# A nanobody interface on Actinopolymorpha pyridoxamine 5'-phosphate oxidase

An arginine on a β-strand, a positive charge among leucines and prolines, distinguished the site studied on pyridoxamine 5'-phosphate oxidase from Actinopolymorpha. Nothing was assayed: all structures and effects on binding were model predictions.

Target sequence: MYDALTVEVLDRSECEKYLRERLLGRVVFVDSLMLAVHPVRYAVEGNYILFRTPHGAKLRAAAQRKMLAFETDHIDPGTGHGWSVVASGYAEHVTEPYEIQRLSDMVPILWSPAEGTDLVRLFIDILQGRRYRA

Starting nanobody (VHH) sequence: QVQLVESGGGSVQPGESLRLSCQASGRIFDFYPMAWYRQAPGKQRELVARIYKSGTTTYGDSAWGRFTISRDNTRNTVYLQMTSLNVEDTAVYYCNGVAQVPGDPLGLKEYWGRGTQVTVSS

In silico complex, binder last:
Amino acid sequence: MYDALTVEVLDRSECEKYLRERLLGRVVFVDSLMLAVHPVRYAVEGNYILFRTPHGAKLRAAAQRKMLAFETDHIDPGTGHGWSVVASGYAEHVTEPYEIQRLSDMVPILWSPAEGTDLVRLFIDILQGRRYRA
Amino acid sequence: QVQLVESGGGSVQPGESLRLSCQASGRIFDFYPMAWYRQAPGKQRELVARIYKSGTTTYGDSAWGRFTISRDNTRNTVYLQMTSLNVEDTAVYYCNGVAQVPGDPLGLKEYWGRGTQVTVSS
């Protein structure tokens, strides 16, 4: 405990900047009274976080009716410097064929079951973040 | 097998422009996105710009309004047009590509160039 870690609370525009710098995060949602945390590839499009889910109807139903959280971060383990961002909001299943075609290469299917993987977008209602400096 | 080779760096005066190029060598394959990053002395590497295969772009704060990323898919080349350069833009600029890796649950492999130096000084 020799150096104080400086923690800075970020404003929304700073959080939006960091959110665009990563390609990987975690979706957090309630599934049958249990918290689920799933790693996802993502992209930012407008005020949405775009991702795919291999979990079919359960996540699609949860995403359509309840607030979800999304988290991403980058923390250098050697220095402790970095940041974390959490987005919260309501998600929708992208079902319009034109929208699916338009958005697909931002989060391409890299591997999947024989079935397609649903495209989901999370409207960023609340965006919170911290920056860490040693 | 796959290499990213940057070119177009050099020394310029403040206010001048420079265009960086990144050529992928070897077989063309689908890069998920391609990007430019930079690292100034004493600073962490930061995103400058990213471009997806569709042409959708995202810019870092330092590049917004002054830099333009573009992609020529027939030449497998990504460009960074930099205008209104200032001393704070002095850095090594790196090309980055991200490709699909079948069988990996997250499915991404990053490729990095060796970098090209951009120096802005009077």
């Amino acid at each position: 405990m020799y150096d104080a870690l400086t923690v800075e609370v970020l404003d929304r525009s700073e959080c939006e900047k960091y959110l665009r710098e990563r390609l990987l995060g975690r979706v957090v949602f309630v599934d049958s009274l249990m918290l689920a945390v799933h790693p996802v590839r993502y992209a930012v499009e407008g005020n949405y976080i775009l991702f795919r889910t291999p979990h079919g109807a359960k996540l699609r139903a949860a995403a359509q009716r309840k607030m979800l959280a999304f988290e991403t971060d980058h923390i250098d383990p050697g220095t402790g410097h970095g940041w974390s961002v959490v987005a919260s909001g309501y998600a929708e299943h992208v079902t319009e064929p034109y929208e699916i075609q338009r958005l697909s290469d931002m989060v391409p299917i890299l591997w999947s079951p024989a079935e397609g993987t649903d495209l989901v977008r999370l409207f960023i209602d609340i965006l919170q973040g911290r920056r860490y400096r040693a | 097998q796959v290499q990213l080779v940057e070119s177009g760096g050099g020394s310029v005066q403040p206010g001048e422009s420079l265009r960086l190029s990144c050529q992928a060598s070897g077989r063309i394959f689908d890069f998920y996105p391609m990007a430019w990053y930079r690292q100034a002395p004493g600073k962490q590497r930061e995103l400058v710009a990213r471009i997806y295969k569709s042409g959708t772009t995202t810019y870092g704060d330092s590049a917004w309004g002054r830099f333009t990323i573009s992609r020529d898919n027939t030449r497998n080349t990504v460009y960074l047009q930099m205008t209104s350069l200032n001393v704070e833009d002095t850095a090594v600029y790196y090309c980055n590509g991200v490709a699909q890796v079948p069988g990996d649950p997250l499915g991404l492999k990053e490729y990095w160039g060796r970098g090209t130096q951009v120096t802005v000084s009077s």

Residues were numbered sequentially along each chain, not by an antibody scheme. In the starting model, the binder's CDR3 met that arginine, R41, along with target L23, P39 and L110. CDR1 and CDR2 converged on target M106, and the framework touched target K17 and E21. Each round edited the parent sequence, meaning the best design up to that point.

## CDR1 and the neighbouring loops

In round 1, Y32V in CDR1 with L106I in CDR3 was predicted to bind worse than the parent sequence. Binder Y32 had rested against target L23, V107 and P108 and hydrogen-bonded to the M106 backbone, while binder L106 had met target P39. Valine lacks tyrosine's reach and hydroxyl, a possible cause, but the variant could not be placed reliably and neither edit was isolated.

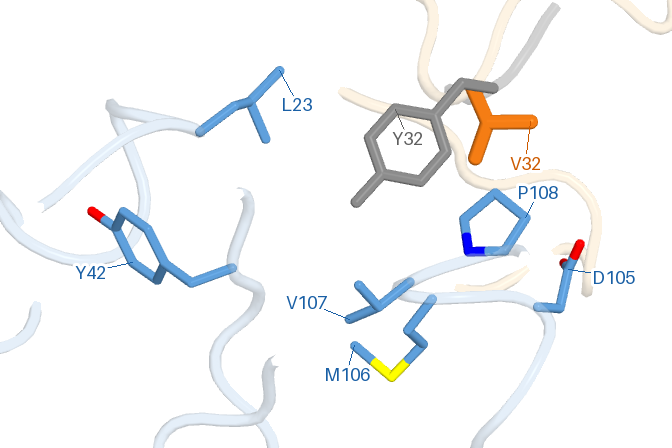
Binder Y32V near target L23, M106, V107 and P108, with the old side chain in gray, the new one in orange and target residues in blue. Dashes in these pictures mark polar contacts in a single prediction; the text follows the consensus of the predictions, so the two can differ.

Round 2 combined R50I and T56L in CDR2 with G107S in CDR3, and scored below the parent sequence. Of the original binder residues, only R50 had made a steady contact, a hydrogen bond to the backbone of target R20. An isoleucine side chain cannot donate that bond, which may explain the decline, although the new pose was uncertain.

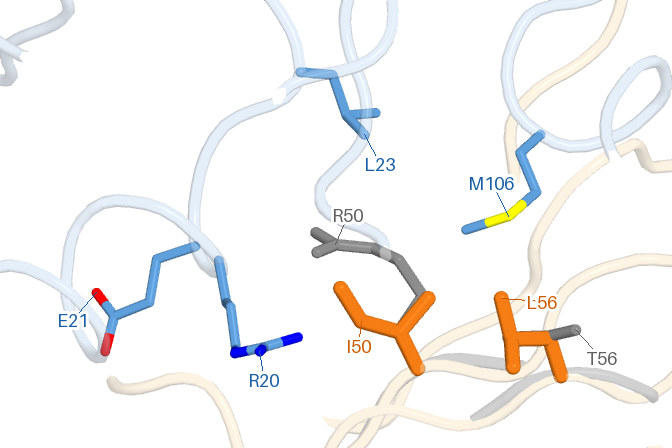
Binder R50I and T56L, overlaid on the earlier pose, with target R20, E21, L23 and M106.

## CDR3 around the target's arginine

The single CDR3 edit of round 3, Q100D, was predicted to be advantageous and was carried forward. The glutamine had lain against target L110, whereas the aspartate only grazed target R41 and P108. Binder L108 also shifted its packing from target R41 to L23. A negative charge near the arginine plausibly helped, even without close contact.

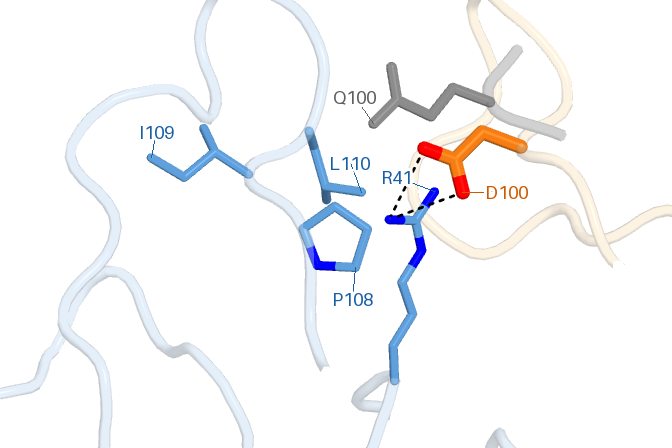
Binder Q100D with target R41, P108, I109 and L110.

Round 4 paired P33L in CDR1 with D100E, and was predicted to be tolerated, scoring about level with the parent sequence. Binder L33 packed against target L23, which proline had hardly reached, and the longer acid settled on target L110. Binder P105 and L108 gained contacts with target E115 and R41, respectively. The added contacts brought no evident benefit, and neither edit was kept.

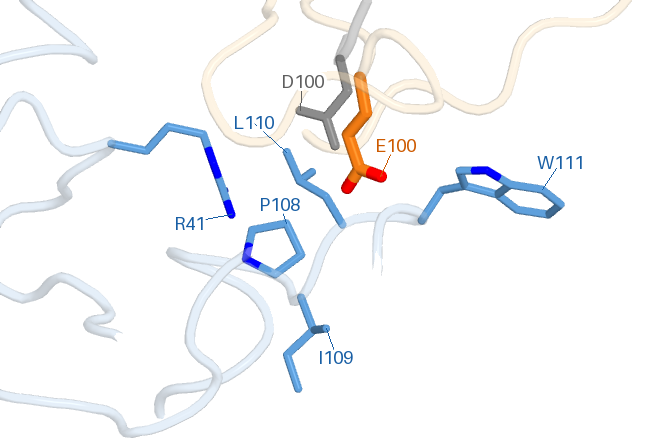
Binder D100E beside target R41, P108, L110 and W111.

With P102F and L108S in CDR3, the round 5 variant was expected to be a much weaker binder. Binder P102 had only brushed target W111, but L108 had covered target L23 and L24. No dependable pose emerged. A small polar serine probably suited those leucines poorly, though removing a proline could also have changed the loop's shape.

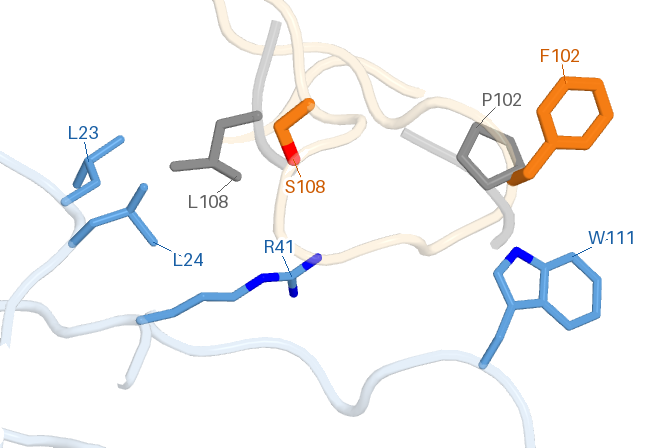
Binder L108S and P102F, superposed on the earlier pose, with target L23, L24, R41 and W111.

## The binder's loops along the target's D105 to W111 stretch

Round 6 introduced Y52L and S54I in CDR2 with P105A in CDR3, and scored far below the parent sequence. Binder Y52 had leaned on target M106, binder S54 had hydrogen-bonded to target D105 through both backbone and side chain, and binder P105 had skimmed target R41 and L110. Replacing a hydroxyl with a hydrocarbon beside an aspartate was a likely cost, but the model gave no trustworthy arrangement to check.

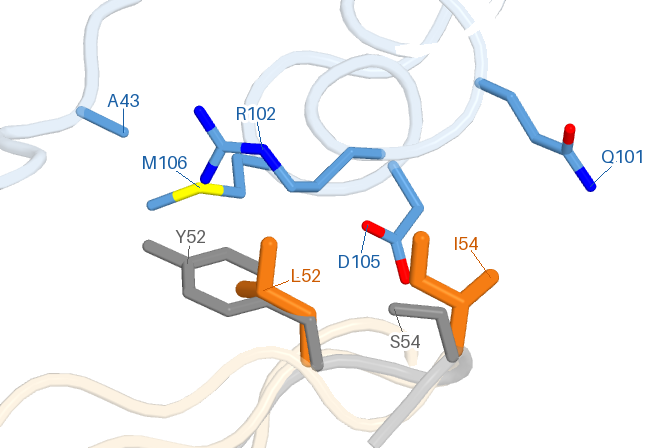
Binder Y52L and S54I, laid onto the earlier pose, near target R102, D105 and M106.

In round 7, Y32H, G107F and L108F together were predicted to bind better, and all three entered the parent sequence. Binder H32 kept tyrosine's packing against target P108 but not M106. F107 found no steady partner, whereas F108 retained target L23 and L24 and added R41. Binder P105 also gained target W111. An aromatic face at binder position 108 could suit both leucines and arginine, although its share of the gain was not isolated.

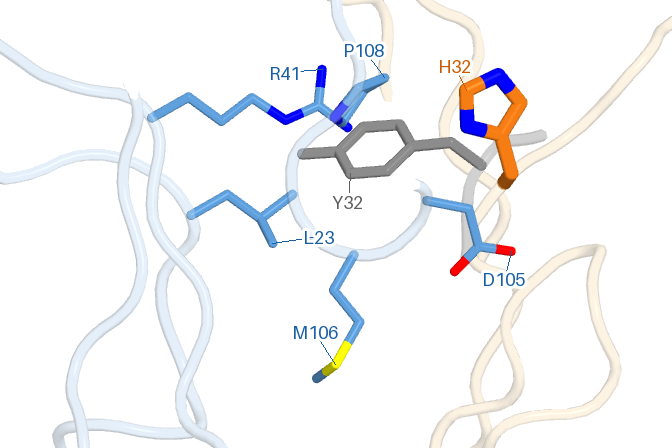
Binder Y32H among target L23, R41, D105, M106 and P108.

Round 8, comprising R50E, D100K and P105R, was predicted to be severely damaging. In the parent sequence, binder D100 now formed a salt bridge with target R41, binder R50 bonded to the target R20 backbone, and binder P105 sat against target L110 and W111. The variant's placement was unresolved, but each edit could have hurt: lysine would repel the arginine, glutamate could not donate the hydrogen bond, and the new arginine would bring charge to a nonpolar patch.

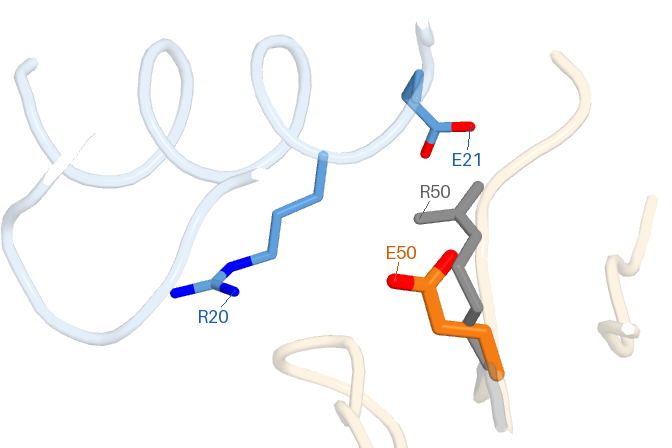
Binder R50E, overlaid on the earlier pose, beside target R20 and E21.

H32I with D100M, in round 9, was predicted to bind far worse. Binder H32 had contacted target P108, and D100 had engaged target R41 and L110. Methionine cannot form a salt bridge, and β-branched isoleucine, like valine earlier, may have been a poor substitute for a ring. The new contacts could not be assigned with confidence.

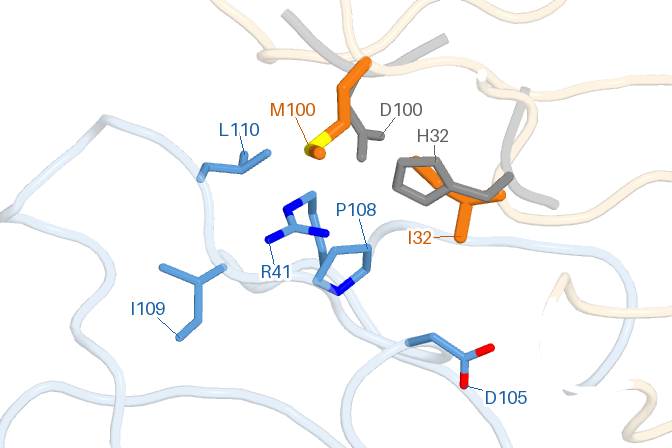
Binder D100M and H32I with target R41, D105, P108 and L110.

Round 10 tested A99E alone in CDR3, and it scored about the same as the parent sequence. Neither alanine nor glutamate held any steady contact with the target, which probably explained why the added charge was tolerated. The parent sequence stayed as it was.

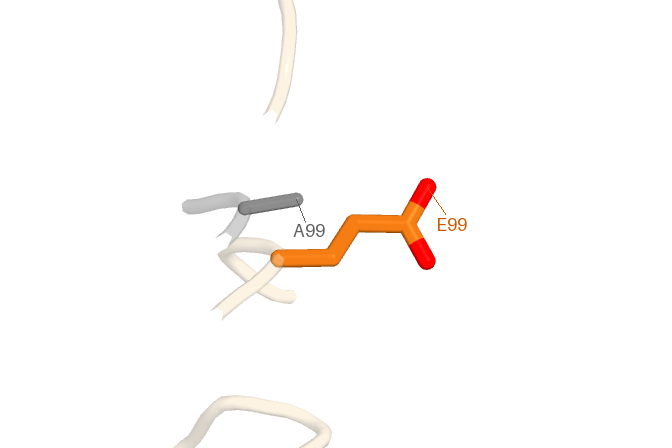
Binder A99E, with no target residue close enough to be drawn.

## CDR1, CDR2 and the framework against the target's helices

The round 11 edits, R50Y and Y59D in CDR2, were expected to give a far weaker binder. Binder R50 had bonded to the backbone of target R20, a residue that Y59 had touched only lightly. As with isoleucine and glutamate at position 50, no reliable pose was found. This suggested a need for arginine's long hydrogen-bonding side chain, although it was never replaced alone.

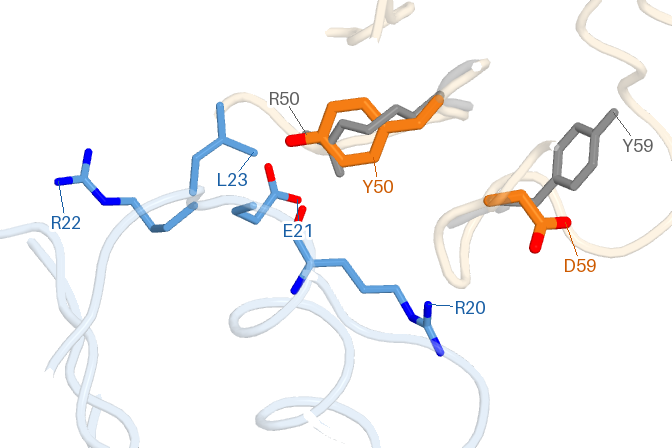
Binder R50Y and Y59D, superposed on the earlier pose, with target R20, E21, R22 and L23.

Round 12 brought P33F in CDR1 and T58I in CDR2, scored above the parent sequence and replaced it. Marginal contacts gave way to packing, with binder F33 on target L23 and binder I58 on target M106. Larger nonpolar side chains presumably covered these residues better. The framework also adjusted: binder Y37 and Q44 gained hydrogen bonds to the backbones of target R20 and E14, while bonds from binder Q44, L47 and the S54 backbone to target Y18, E21 and D105, respectively, were lost.

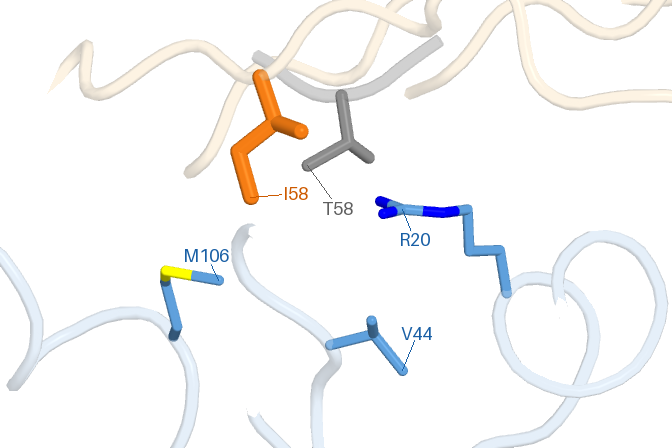
Binder T58I near target R20, V44 and M106.

In round 13, F33N, T56V and D100N were predicted to be strongly damaging. Binder N33 scarcely reached target L23, V56 exchanged a hydrogen bond with target D105 for packing on M106, and N100 made a hydrogen bond to target R41 in place of the salt bridge. The recent Y37 and Q44 contacts disappeared, while binder L47 and K53 gained bonds to target E21 and D105. Losing both charge pairing and nonpolar cover probably outweighed those gains.

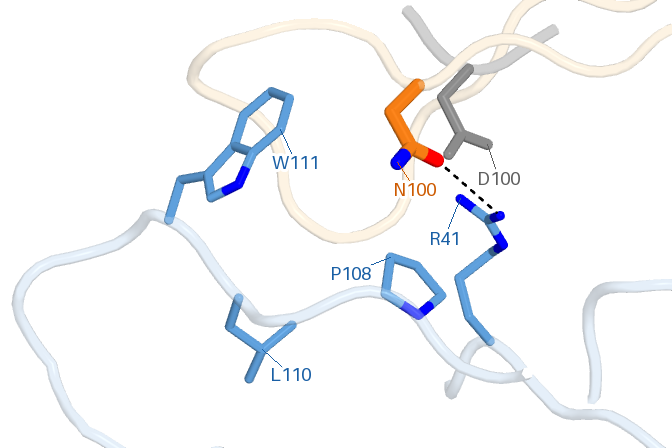
Binder D100N with target R41, P108, L110 and W111.

## CDR3 over the target's L23, L24 and R41

Round 14 combined A99E with F107G and was expected to yield a stronger binder, so both edits were retained. Binder F107 had only grazed target R41, whereas the restored glycine hydrogen-bonded to it through the backbone. E99 still had no steady partner, and binder T56 lost its bond to target D105. Because A99E alone had been neutral in an earlier background, glycine was the likelier contributor, perhaps through its flexibility.

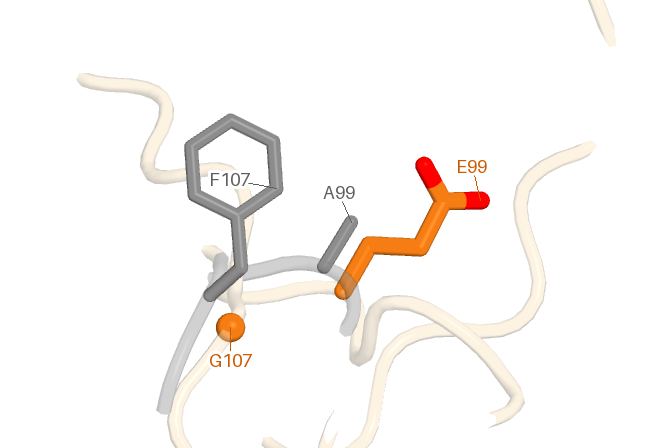
Binder F107G and A99E, with no target residue near enough to be shown.

H32N, K53R and F108L, one in each CDR, scored below the parent sequence in round 15. Binder H32 had packed against target M106 and P108 and bonded to the M106 backbone, whereas N32 only bonded to the target D105 backbone. Binder R53 lost lysine's faint contact with target D105. L108 kept the same partners as phenylalanine, but the bond from binder G107 to target R41 vanished. Either that loss or the reduced CDR1 packing could have accounted for the decline.

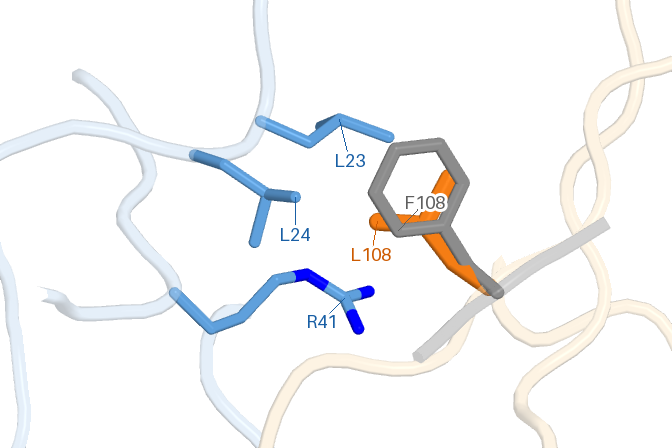
Binder F108L against target L23, L24 and R41.

## The interface as a whole

The best design came from round 14 and carried Y32H, P33F, T58I, A99E, Q100D and L108F. It was predicted to bind far better than the starting nanobody, and its interface was modelled with confidence.

Final sequence: QVQLVESGGGSVQPGESLRLSCQASGRIFDFHFMAWYRQAPGKQRELVARIYKSGTTIYGDSAWGRFTISRDNTRNTVYLQMTSLNVEDTAVYYCNGVEDVPGDPLGFKEYWGRGTQVTVSS

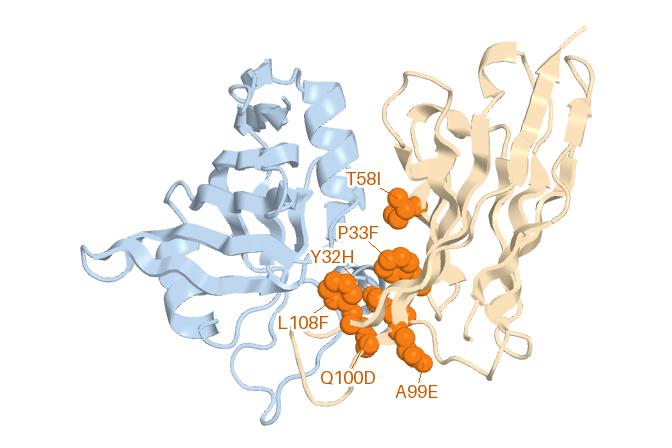
The whole final complex, with the target in pale blue, the binder in pale orange and side chains that differ from the start as orange spheres.

Around target R41, the predictions favored an acid at binder position 100, with glutamate apparently tolerated in place of aspartate, and a glycine at 107 offering its backbone. They also favored nonpolar cover: binder F33, V98 and F108 on target L23, binder L106 on target L24, P39 and V40, and binder P105 on target L110 and W111. Binder Y52, I58 and the H32 ring gathered on target M106.

Polar contacts completed the modelled interface. Binder R50 and Y37 bonded to the target R20 backbone and binder S54 to target D105, while the unedited framework residues R45 and E46 formed salt bridges with target E21 and K17.

Most preferences were inferred from combined edits. Within that limit, the predictions favored keeping binder R50, Y52 and S54, and avoiding a ringless side chain at 32, small polar residues at 33 or 108, and a neutral or positive residue at 100.